# Substitutions in a minibinder against an Hsp90 ATPase activator homologue

The target is the Activator of Hsp90 ATPase homologue 1/2-like C-terminal domain-containing protein from Actinomycetota.

Target sequence: MSTTAVEAIRKTVLVDFTPAEAFDLFTARIASWWPVRTHSYGGDDVTSVVLEPRVGGRLYEVTDKGEQDWGSVLAWEPPHRLLLDWQIGEACGTEVEVTFEPEGPGARVVLEHRGFGESDPRERYAGGWDVVLAPFVESASKKD

Starting binder: SYEAEEEAALRRVYALQRAWAVDGELTARQVLAQMEEVIRENPRHYDTLMREYERFRKAALGQ

Predicted complex (target, then binder):
Amino acid sequence: MSTTAVEAIRKTVLVDFTPAEAFDLFTARIASWWPVRTHSYGGDDVTSVVLEPRVGGRLYEVTDKGEQDWGSVLAWEPPHRLLLDWQIGEACGTEVEVTFEPEGPGARVVLEHRGFGESDPRERYAGGWDVVLAPFVESASKKD
Amino acid sequence: SYEAEEEAALRRVYALQRAWAVDGELTARQVLAQMEEVIRENPRHYDTLMREYERFRKAALGQ
């Protein structure tokens, strides 16, 4: 019996923030940069995005009508590593790992989304992460 | 008003992108086709809407 592995999505970005600053931006300050208008259930109705800082914590969006979960925290290893159980749509049962390592005066941030089955729309998620990570990088820049 | 028209058009454009990104209800090409309709209906906002169109096309189709 053969098993078919679907290649993980891997995105690497370089930011001006240190690993600790980038980790904080990605987690505690996720609502400050996440593009909710295009990548959320509630769109323009979203008032916050919350990532609870602990194993078993939730990642969710908030509207006036309540909360909608995106996933949960499987590993919480500040400032270097975050692992999420991803529960959005067709990607339910996949994992997102984000690592933060020193790179010169800033950080190398690697996002890996893995666990896709053959019928999962991996390419749509690859494009989606490009949209999501652009404002993260912009927010993690030291401005003149 | 000009600003209200632009915001209404952008809300439609962003909702189409969510239908692709989150729900998977629309393909990237269906989103682009429907965004073209929004642009045609809102010629006063061509530059703003075309910028969103090109940004989406690059992200979704890798072009």

All structures and binding effects described here, however plausible, are computed predictions rather than measurements.

## p.Arg18Ser + p.Trp20His

In binder helix 1, Arg18 contacts target Arg37, Thr38 and Gly43 and hydrogen-bonds to the Arg37 backbone. Binder Trp20 lies against target Arg124, Gly127 and Gly128. Does a mutant with serine and histidine in their places improve on the starting binder?

Prediction: No, it is a large step backward. No reliable bound arrangement emerges. Both smaller side chains may give up contact surface, though their effects cannot be separated. The starting binder remains the working design.

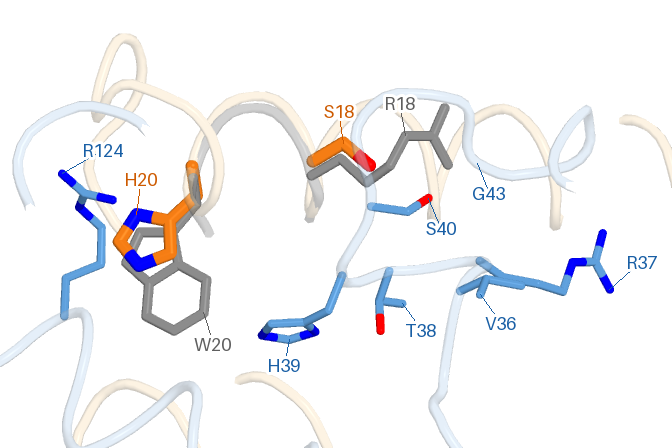
p.Arg18Ser + p.Trp20His overlaid on the earlier pose, with old side chains gray, new ones orange and target residues, including Arg37, Thr38 and Arg124, blue. Only one of the repeated predictions is pictured each time, with dashes for its possible hydrogen bonds; the text follows the consensus of the predictions, so the two can differ.

## p.Gly24Asp

Binder Gly24, in the loop after helix 1, only grazes target Arg124. Is complex formation favoured or disfavoured by an aspartate here?

Prediction: Strongly disfavoured, and glycine stays. The mutant cannot be placed with confidence, so contacts offer no explanation. A nearby opposite charge is apparently not enough in this design.

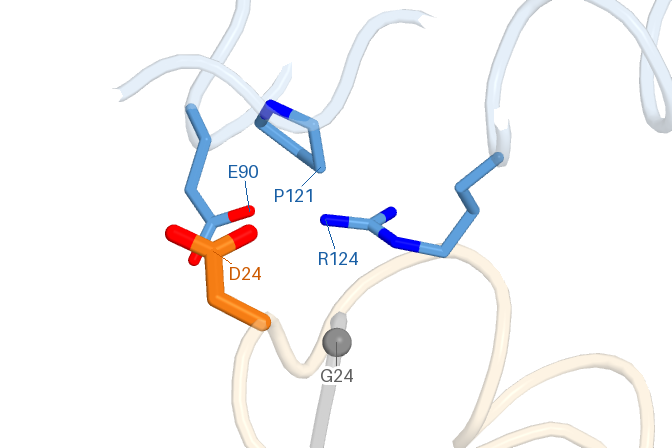
p.Gly24Asp overlaid on the earlier pose, beside target Glu90, Pro121 and Arg124.

## p.Asp23Leu

Binder Asp23, at the end of helix 1, makes no lasting contact with the target. How does leucine here look for binding?

Prediction: Promising: computed binding improves, and Leu23 enters the working design. It brushes target Tyr41, while binder Arg18 gains target Ser40 and binder Trp20 loses target Gly127. A nonpolar side chain probably suits the aromatic neighbour better than a carboxylate does.

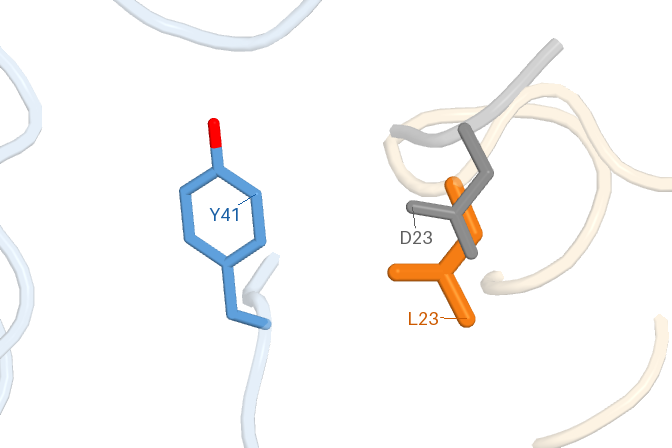
p.Asp23Leu beside target Tyr41.

## p.Arg11His

Binder Arg11, in helix 1, forms a salt bridge with target Asp44 while lying near the like-charged target Arg37. Where does the histidine mutant stand relative to the working design?

Prediction: Far behind, so Arg11 is kept. No dependable complex is found. Histidine, shorter and mostly neutral, probably cannot maintain the salt bridge.

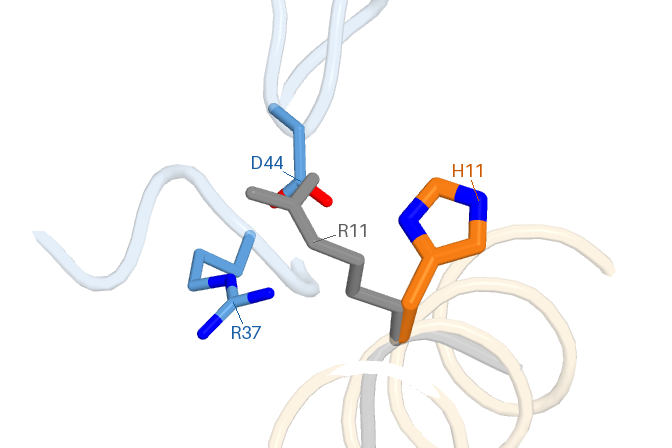
p.Arg11His with target Arg37 and Asp44.

## p.Gln17Met

Binder Gln17, in helix 1, rests against target Thr38. Is methionine here an improvement over the working design?

Prediction: No, it is a step backward, and glutamine stays. The less polar Met17 still meets target Thr38, so the contacts do not explain the loss.

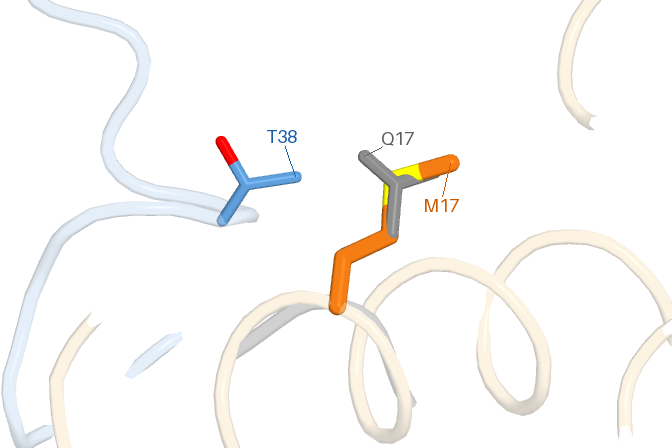
p.Gln17Met next to target Thr38.

## p.Glu7Val + p.Val22Ala

Near opposite ends of binder helix 1, Glu7 forms a salt bridge with target Arg37, and Val22 nestles against target His39, Ser40 and Tyr41. Do valine at 7 and alanine at 22 favour or disfavour complex formation?

Prediction: They strongly disfavour it, and neither is kept. The mutant has no trustworthy placement. The lost charge pair, the reduced nonpolar surface or both could be responsible.

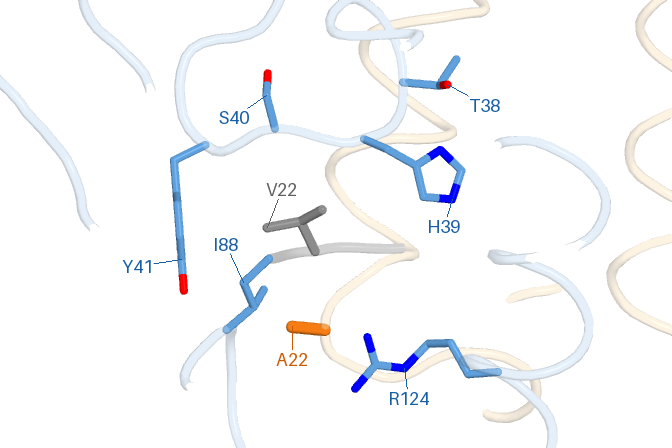
p.Val22Ala overlaid on the earlier pose, near target His39, Ser40 and Tyr41.

## p.Trp20Tyr

Binder Trp20 leans on target Arg124 and hydrogen-bonds to it through its own backbone. How does tyrosine look in its place?

Prediction: Poor; modelled binding deteriorates sharply, and the substitution is set aside. The bound arrangement is uncertain, but this design may depend on the broader ring of tryptophan.

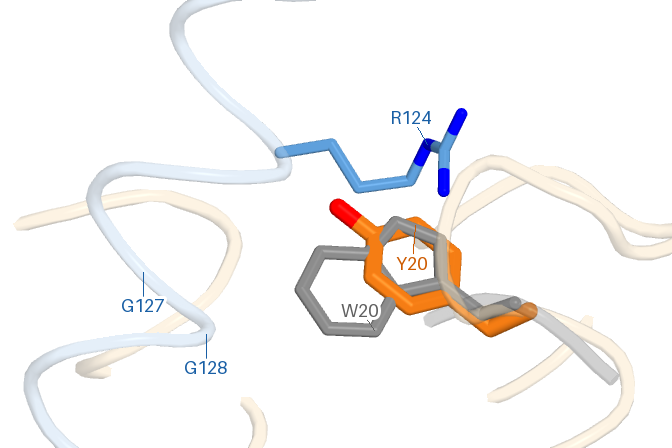
p.Trp20Tyr overlaid on the earlier pose, with target Arg124, Gly127 and Gly128.

## p.Gln17Ile

Binder Gln17, which touches target Thr38, becomes a branched, nonpolar isoleucine. Where does this mutant stand against the working design?

Prediction: About level, so it is not adopted. Ile17 keeps the Thr38 contact, and binder Trp20 picks up target Gly127 and Gly128 without evident benefit. The glutamine amide seems dispensable.

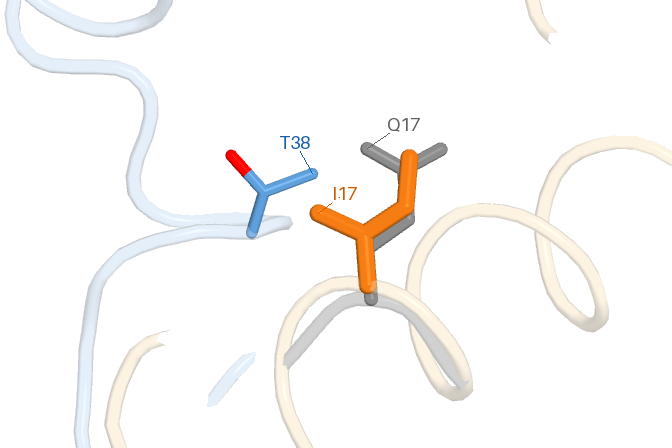
p.Gln17Ile next to target Thr38.

## p.Ala21Trp

Binder Ala21, late in helix 1, touches target His39, and its backbone hydrogen-bonds to target Arg124. Is a mutant with the much larger tryptophan an improvement?

Prediction: Yes, a large one, and Trp21 joins Leu23 in the working design. It reaches from His39 in the target's loop to Arg124, Gly127, Gly128 and Val131 in a target helix. Since glycines lack side chains, they probably leave a shallow surface that the flat indole ring can cover and alanine cannot.

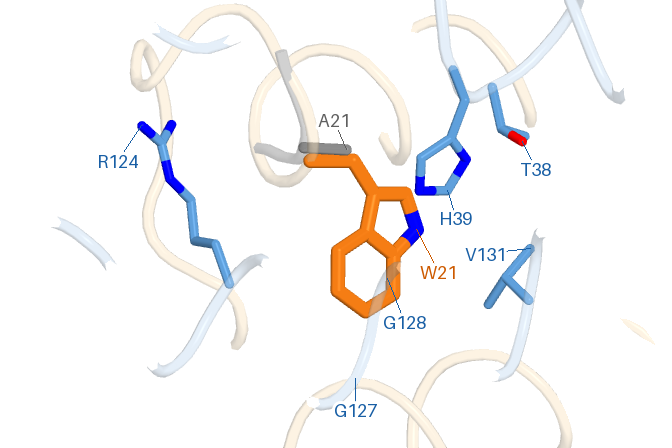
p.Ala21Trp among target His39, Arg124, Gly127, Gly128 and Val131.

## p.Arg18Leu

Binder Arg18 now lies along target Thr38 and Gly43 and hydrogen-bonds to the backbone of target Tyr41. Is complex formation favoured or disfavoured by leucine?

Prediction: Strongly disfavoured, so arginine stays. Leu18 contacts target Thr38 and Ser40, but the hydrogen bond and the Gly43 contact are gone. This target loop appears to prefer a long hydrogen-bond donor.

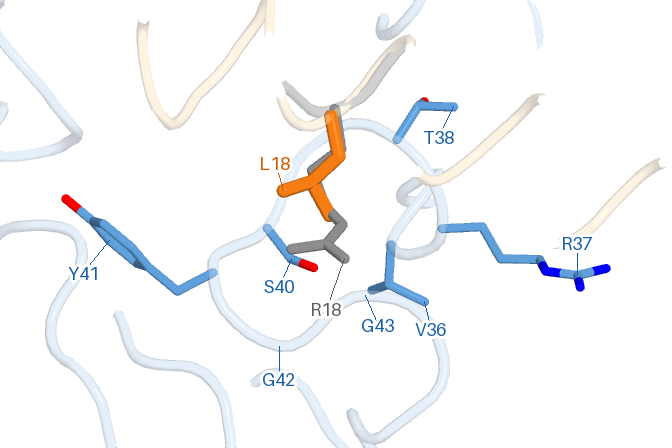
p.Arg18Leu with target Thr38, Ser40, Tyr41 and Gly43.

## p.Trp21Thr + p.Leu23Trp

Binder Trp21 spans target His39 and the helix from Arg124 to Val131, while binder Leu23 skims target Tyr41 and Arg124. How does threonine at 21 with tryptophan at 23 look for binding?

Prediction: Poor; expected binding falls steeply, and the pair is dropped. No convincing complex emerges. Losing the ring at 21 is a likely cause, given its earlier benefit, though bulk at 23 may also hurt.

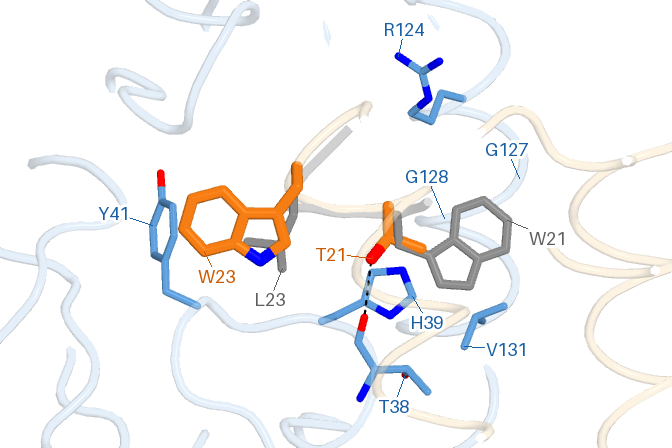
p.Trp21Thr + p.Leu23Trp with target His39, Tyr41, Arg124 and Val131.

## p.Val22Ile

Binder Val22 sits against target His39, Ser40 and Tyr41, and isoleucine adds one carbon. Where does this mutant stand relative to the working design?

Prediction: Roughly level, and valine is retained. Ile22 keeps those neighbours and also reaches target Ile88. The site seems to accept a little more bulk without rewarding it.

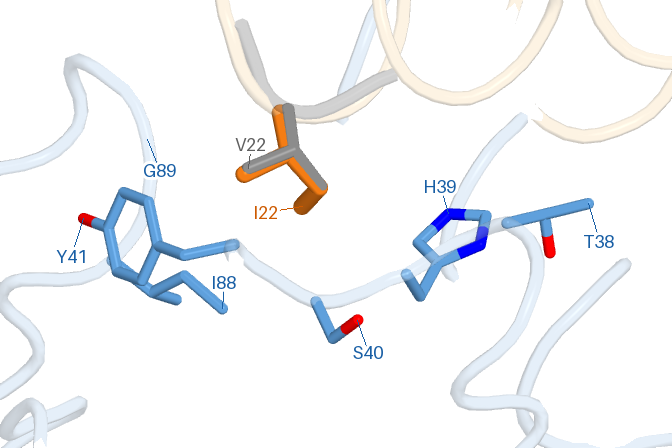
p.Val22Ile with target His39, Ser40, Tyr41 and Ile88.

## p.Gln17Arg

Binder Gln17, still beside target Thr38, becomes a longer, positively charged arginine. Is this an improvement?

Prediction: No, it is a major step backward and is discarded. The binder's placement becomes unreliable. Because uncharged replacements do less harm, arginine's charge or length may be the difficulty.

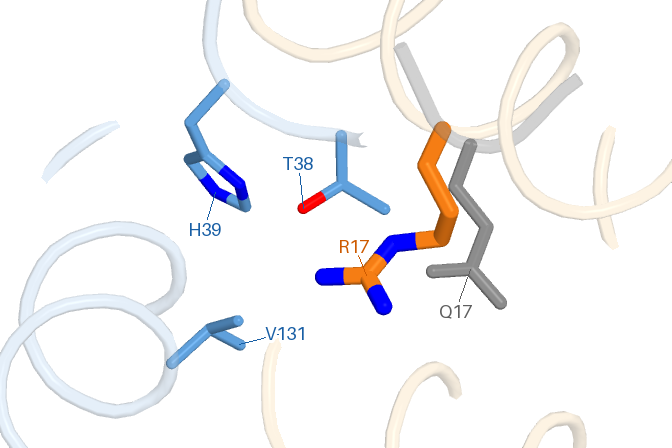
p.Gln17Arg near target Thr38, His39 and Val131.

## p.Gln17Met alongside Trp21

Methionine again replaces binder Gln17 at target Thr38, now in a design carrying Trp21. Is complex formation favoured or disfavoured?

Prediction: Neither; it is essentially unaffected, and Gln17 stays. Met17 touches target Thr38 as before. Its earlier penalty is absent, perhaps because Trp21 makes the interface more tolerant.

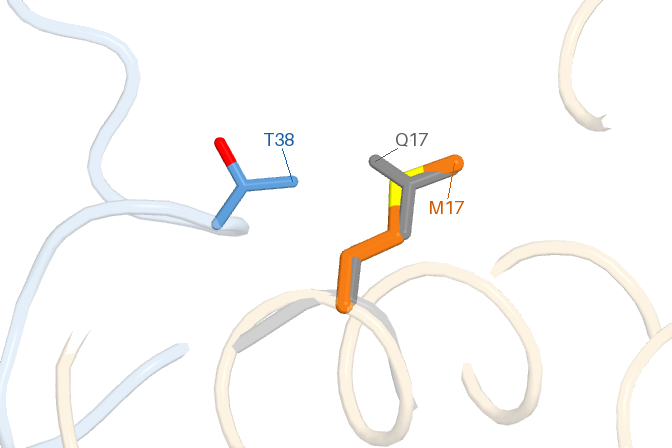
p.Gln17Met beside target Thr38.

## p.Arg18Leu + p.Ala60Tyr

Binder Arg18 engages target Thr38, Gly43 and the Tyr41 backbone, whereas Ala60, in binder helix 3, has no consistent target contact. How does leucine at 18 with tyrosine at 60 look?

Prediction: Poor; computed binding is far weaker, and neither is kept. Leu18 touches target Arg37, Thr38 and Gly43 but lacks the hydrogen bond. Tyr60 hydrogen-bonds to target His39 and covers Gly127, Gly128 and Val131. Binder Trp21 trades those glycines for target Tyr125, and binder Trp20 loses its backbone bond to target Arg124. Tyr60 may thus compete with Trp21, although Leu18 alone is already very costly.

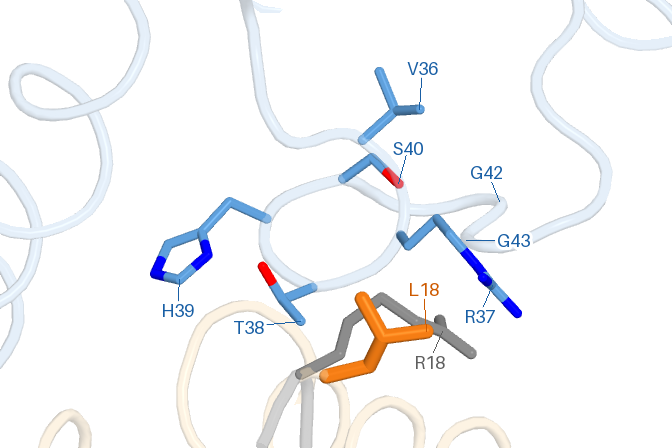
p.Arg18Leu with target Arg37, Thr38 and Gly43.

## p.Trp20Tyr + p.Gly24Asp

Binder Trp20 rests on target Arg124 and makes a backbone hydrogen bond to it, while binder Gly24 scarcely reaches that residue. Where does a mutant with tyrosine at 20 and aspartate at 24 stand?

Prediction: Ahead of the working design, and both substitutions are carried forward. Tyr20 stays against target Arg124 without the hydrogen bond. Asp24 forms a salt bridge with that arginine, despite the like charge of target Glu90 nearby. Each substitution alone is very damaging in an earlier design lacking Trp21, so they may need each other, or Trp21 may position this end of the helix for the salt bridge.

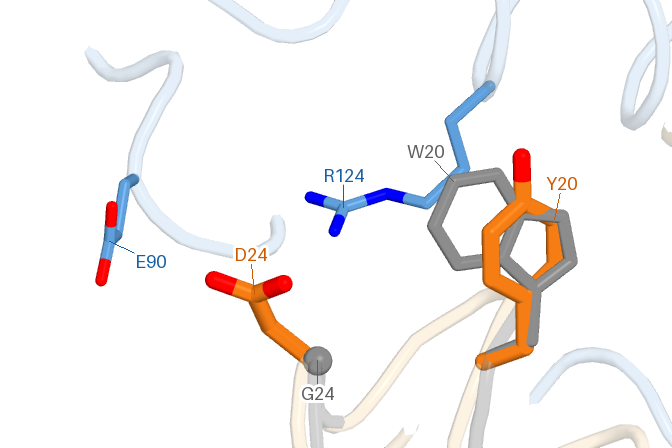
p.Trp20Tyr + p.Gly24Asp with target Glu90 and Arg124.

## p.Glu7Gln + p.Arg18His

Binder Glu7 pairs with target Arg37, close to the like-charged target Asp44. Binder Arg18 contacts target Thr38, Ser40 and Gly43 and hydrogen-bonds to the Tyr41 backbone. Is glutamine at 7 with histidine at 18 an improvement?

Prediction: No, it is a long step backward, and the working design stands. Gln7 has no persistent partner, while His18 touches target Thr38 and hydrogen-bonds to the Ser40 backbone. The missing salt bridge and histidine's shorter reach may both contribute.

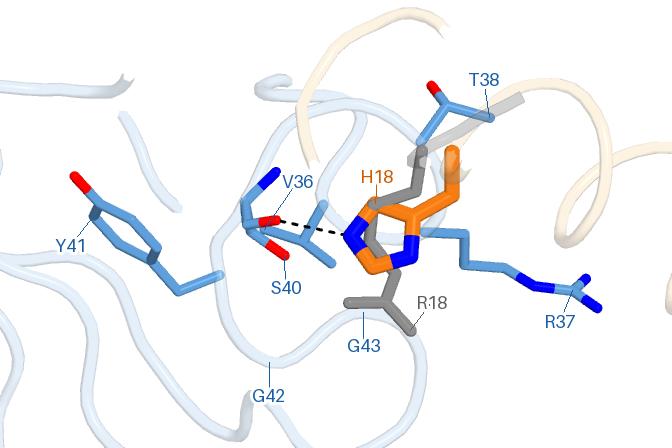
p.Arg18His with target Thr38, Ser40, Tyr41 and Gly43.

## p.Tyr20Arg + p.Ala59Tyr

Binder Tyr20 lies against target Arg124, and Ala59, in binder helix 3, lightly touches target Gly127 and Val131. Do arginine at 20 and tyrosine at 59 favour or disfavour complex formation?

Prediction: They strongly disfavour it, and neither is adopted. The binder shifts on the target, leaving Arg20 grazing target Tyr41 and Tyr59 without a stable contact. Repulsion from target Arg124 or crowding at binder position 59 could drive the move.

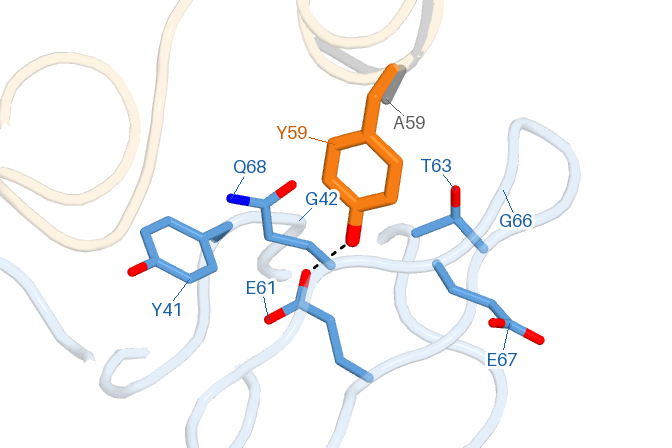
p.Ala59Tyr with the old binder overlaid on the new pose, showing target residues including Tyr41, Glu61, Thr63 and Glu67.

## p.Trp20Tyr + p.Ala21Trp + p.Asp23Leu + p.Gly24Asp

The best design overall carries these four substitutions. Its interface is modelled with confidence, and its predicted binding is far better than that of the starting binder.

Final binder: SYEAEEEAALRRVYALQRAYWVLDELTARQVLAQMEEVIRENPRHYDTLMREYERFRKAALGQ

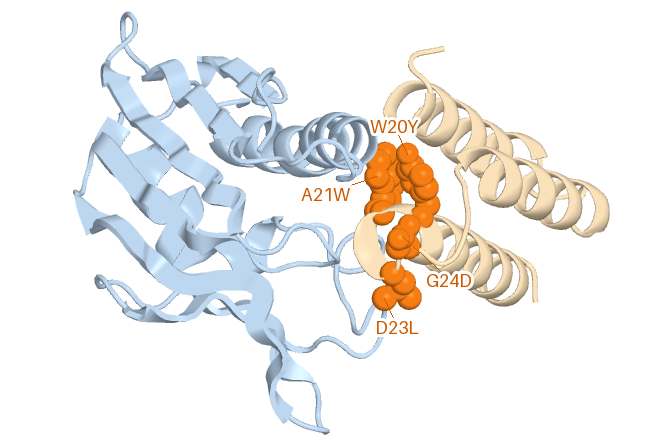
The whole final complex, with the target pale blue, the binder pale orange and side chains that differ from the start as orange spheres.

The predictions favour a binder helix that follows the target loop from Arg37 to Asp44 and also reaches the target helix from Arg124 to Val131. The clearest gain comes from a large, flat aromatic at binder position 21, where tryptophan links target His39 to the surface at Gly127 and Gly128.

Along the loop, they favour long, positive side chains: binder Arg11 for target Asp44, and binder Arg18 for the loop backbone. Binder Glu7 complements target Arg37, though it is never changed alone, and binder Tyr14 covers target Arg37 and Thr38 but is untested. Near target Tyr41, nonpolar residues do well, with valine or isoleucine at binder position 22 and leucine at 23. At binder position 17, nothing tried beats glutamine. Binder Tyr20 and Asp24 suit target Arg124, but their benefit is seen only together and with Trp21 present.

The predictions argue against shortening binder Arg11 or Arg18 and against arginine at 17. Less certainly, since these changes come paired with others, they also discourage alanine at 22, arginine at 20, and bulky aromatics at 23, 59 or 60.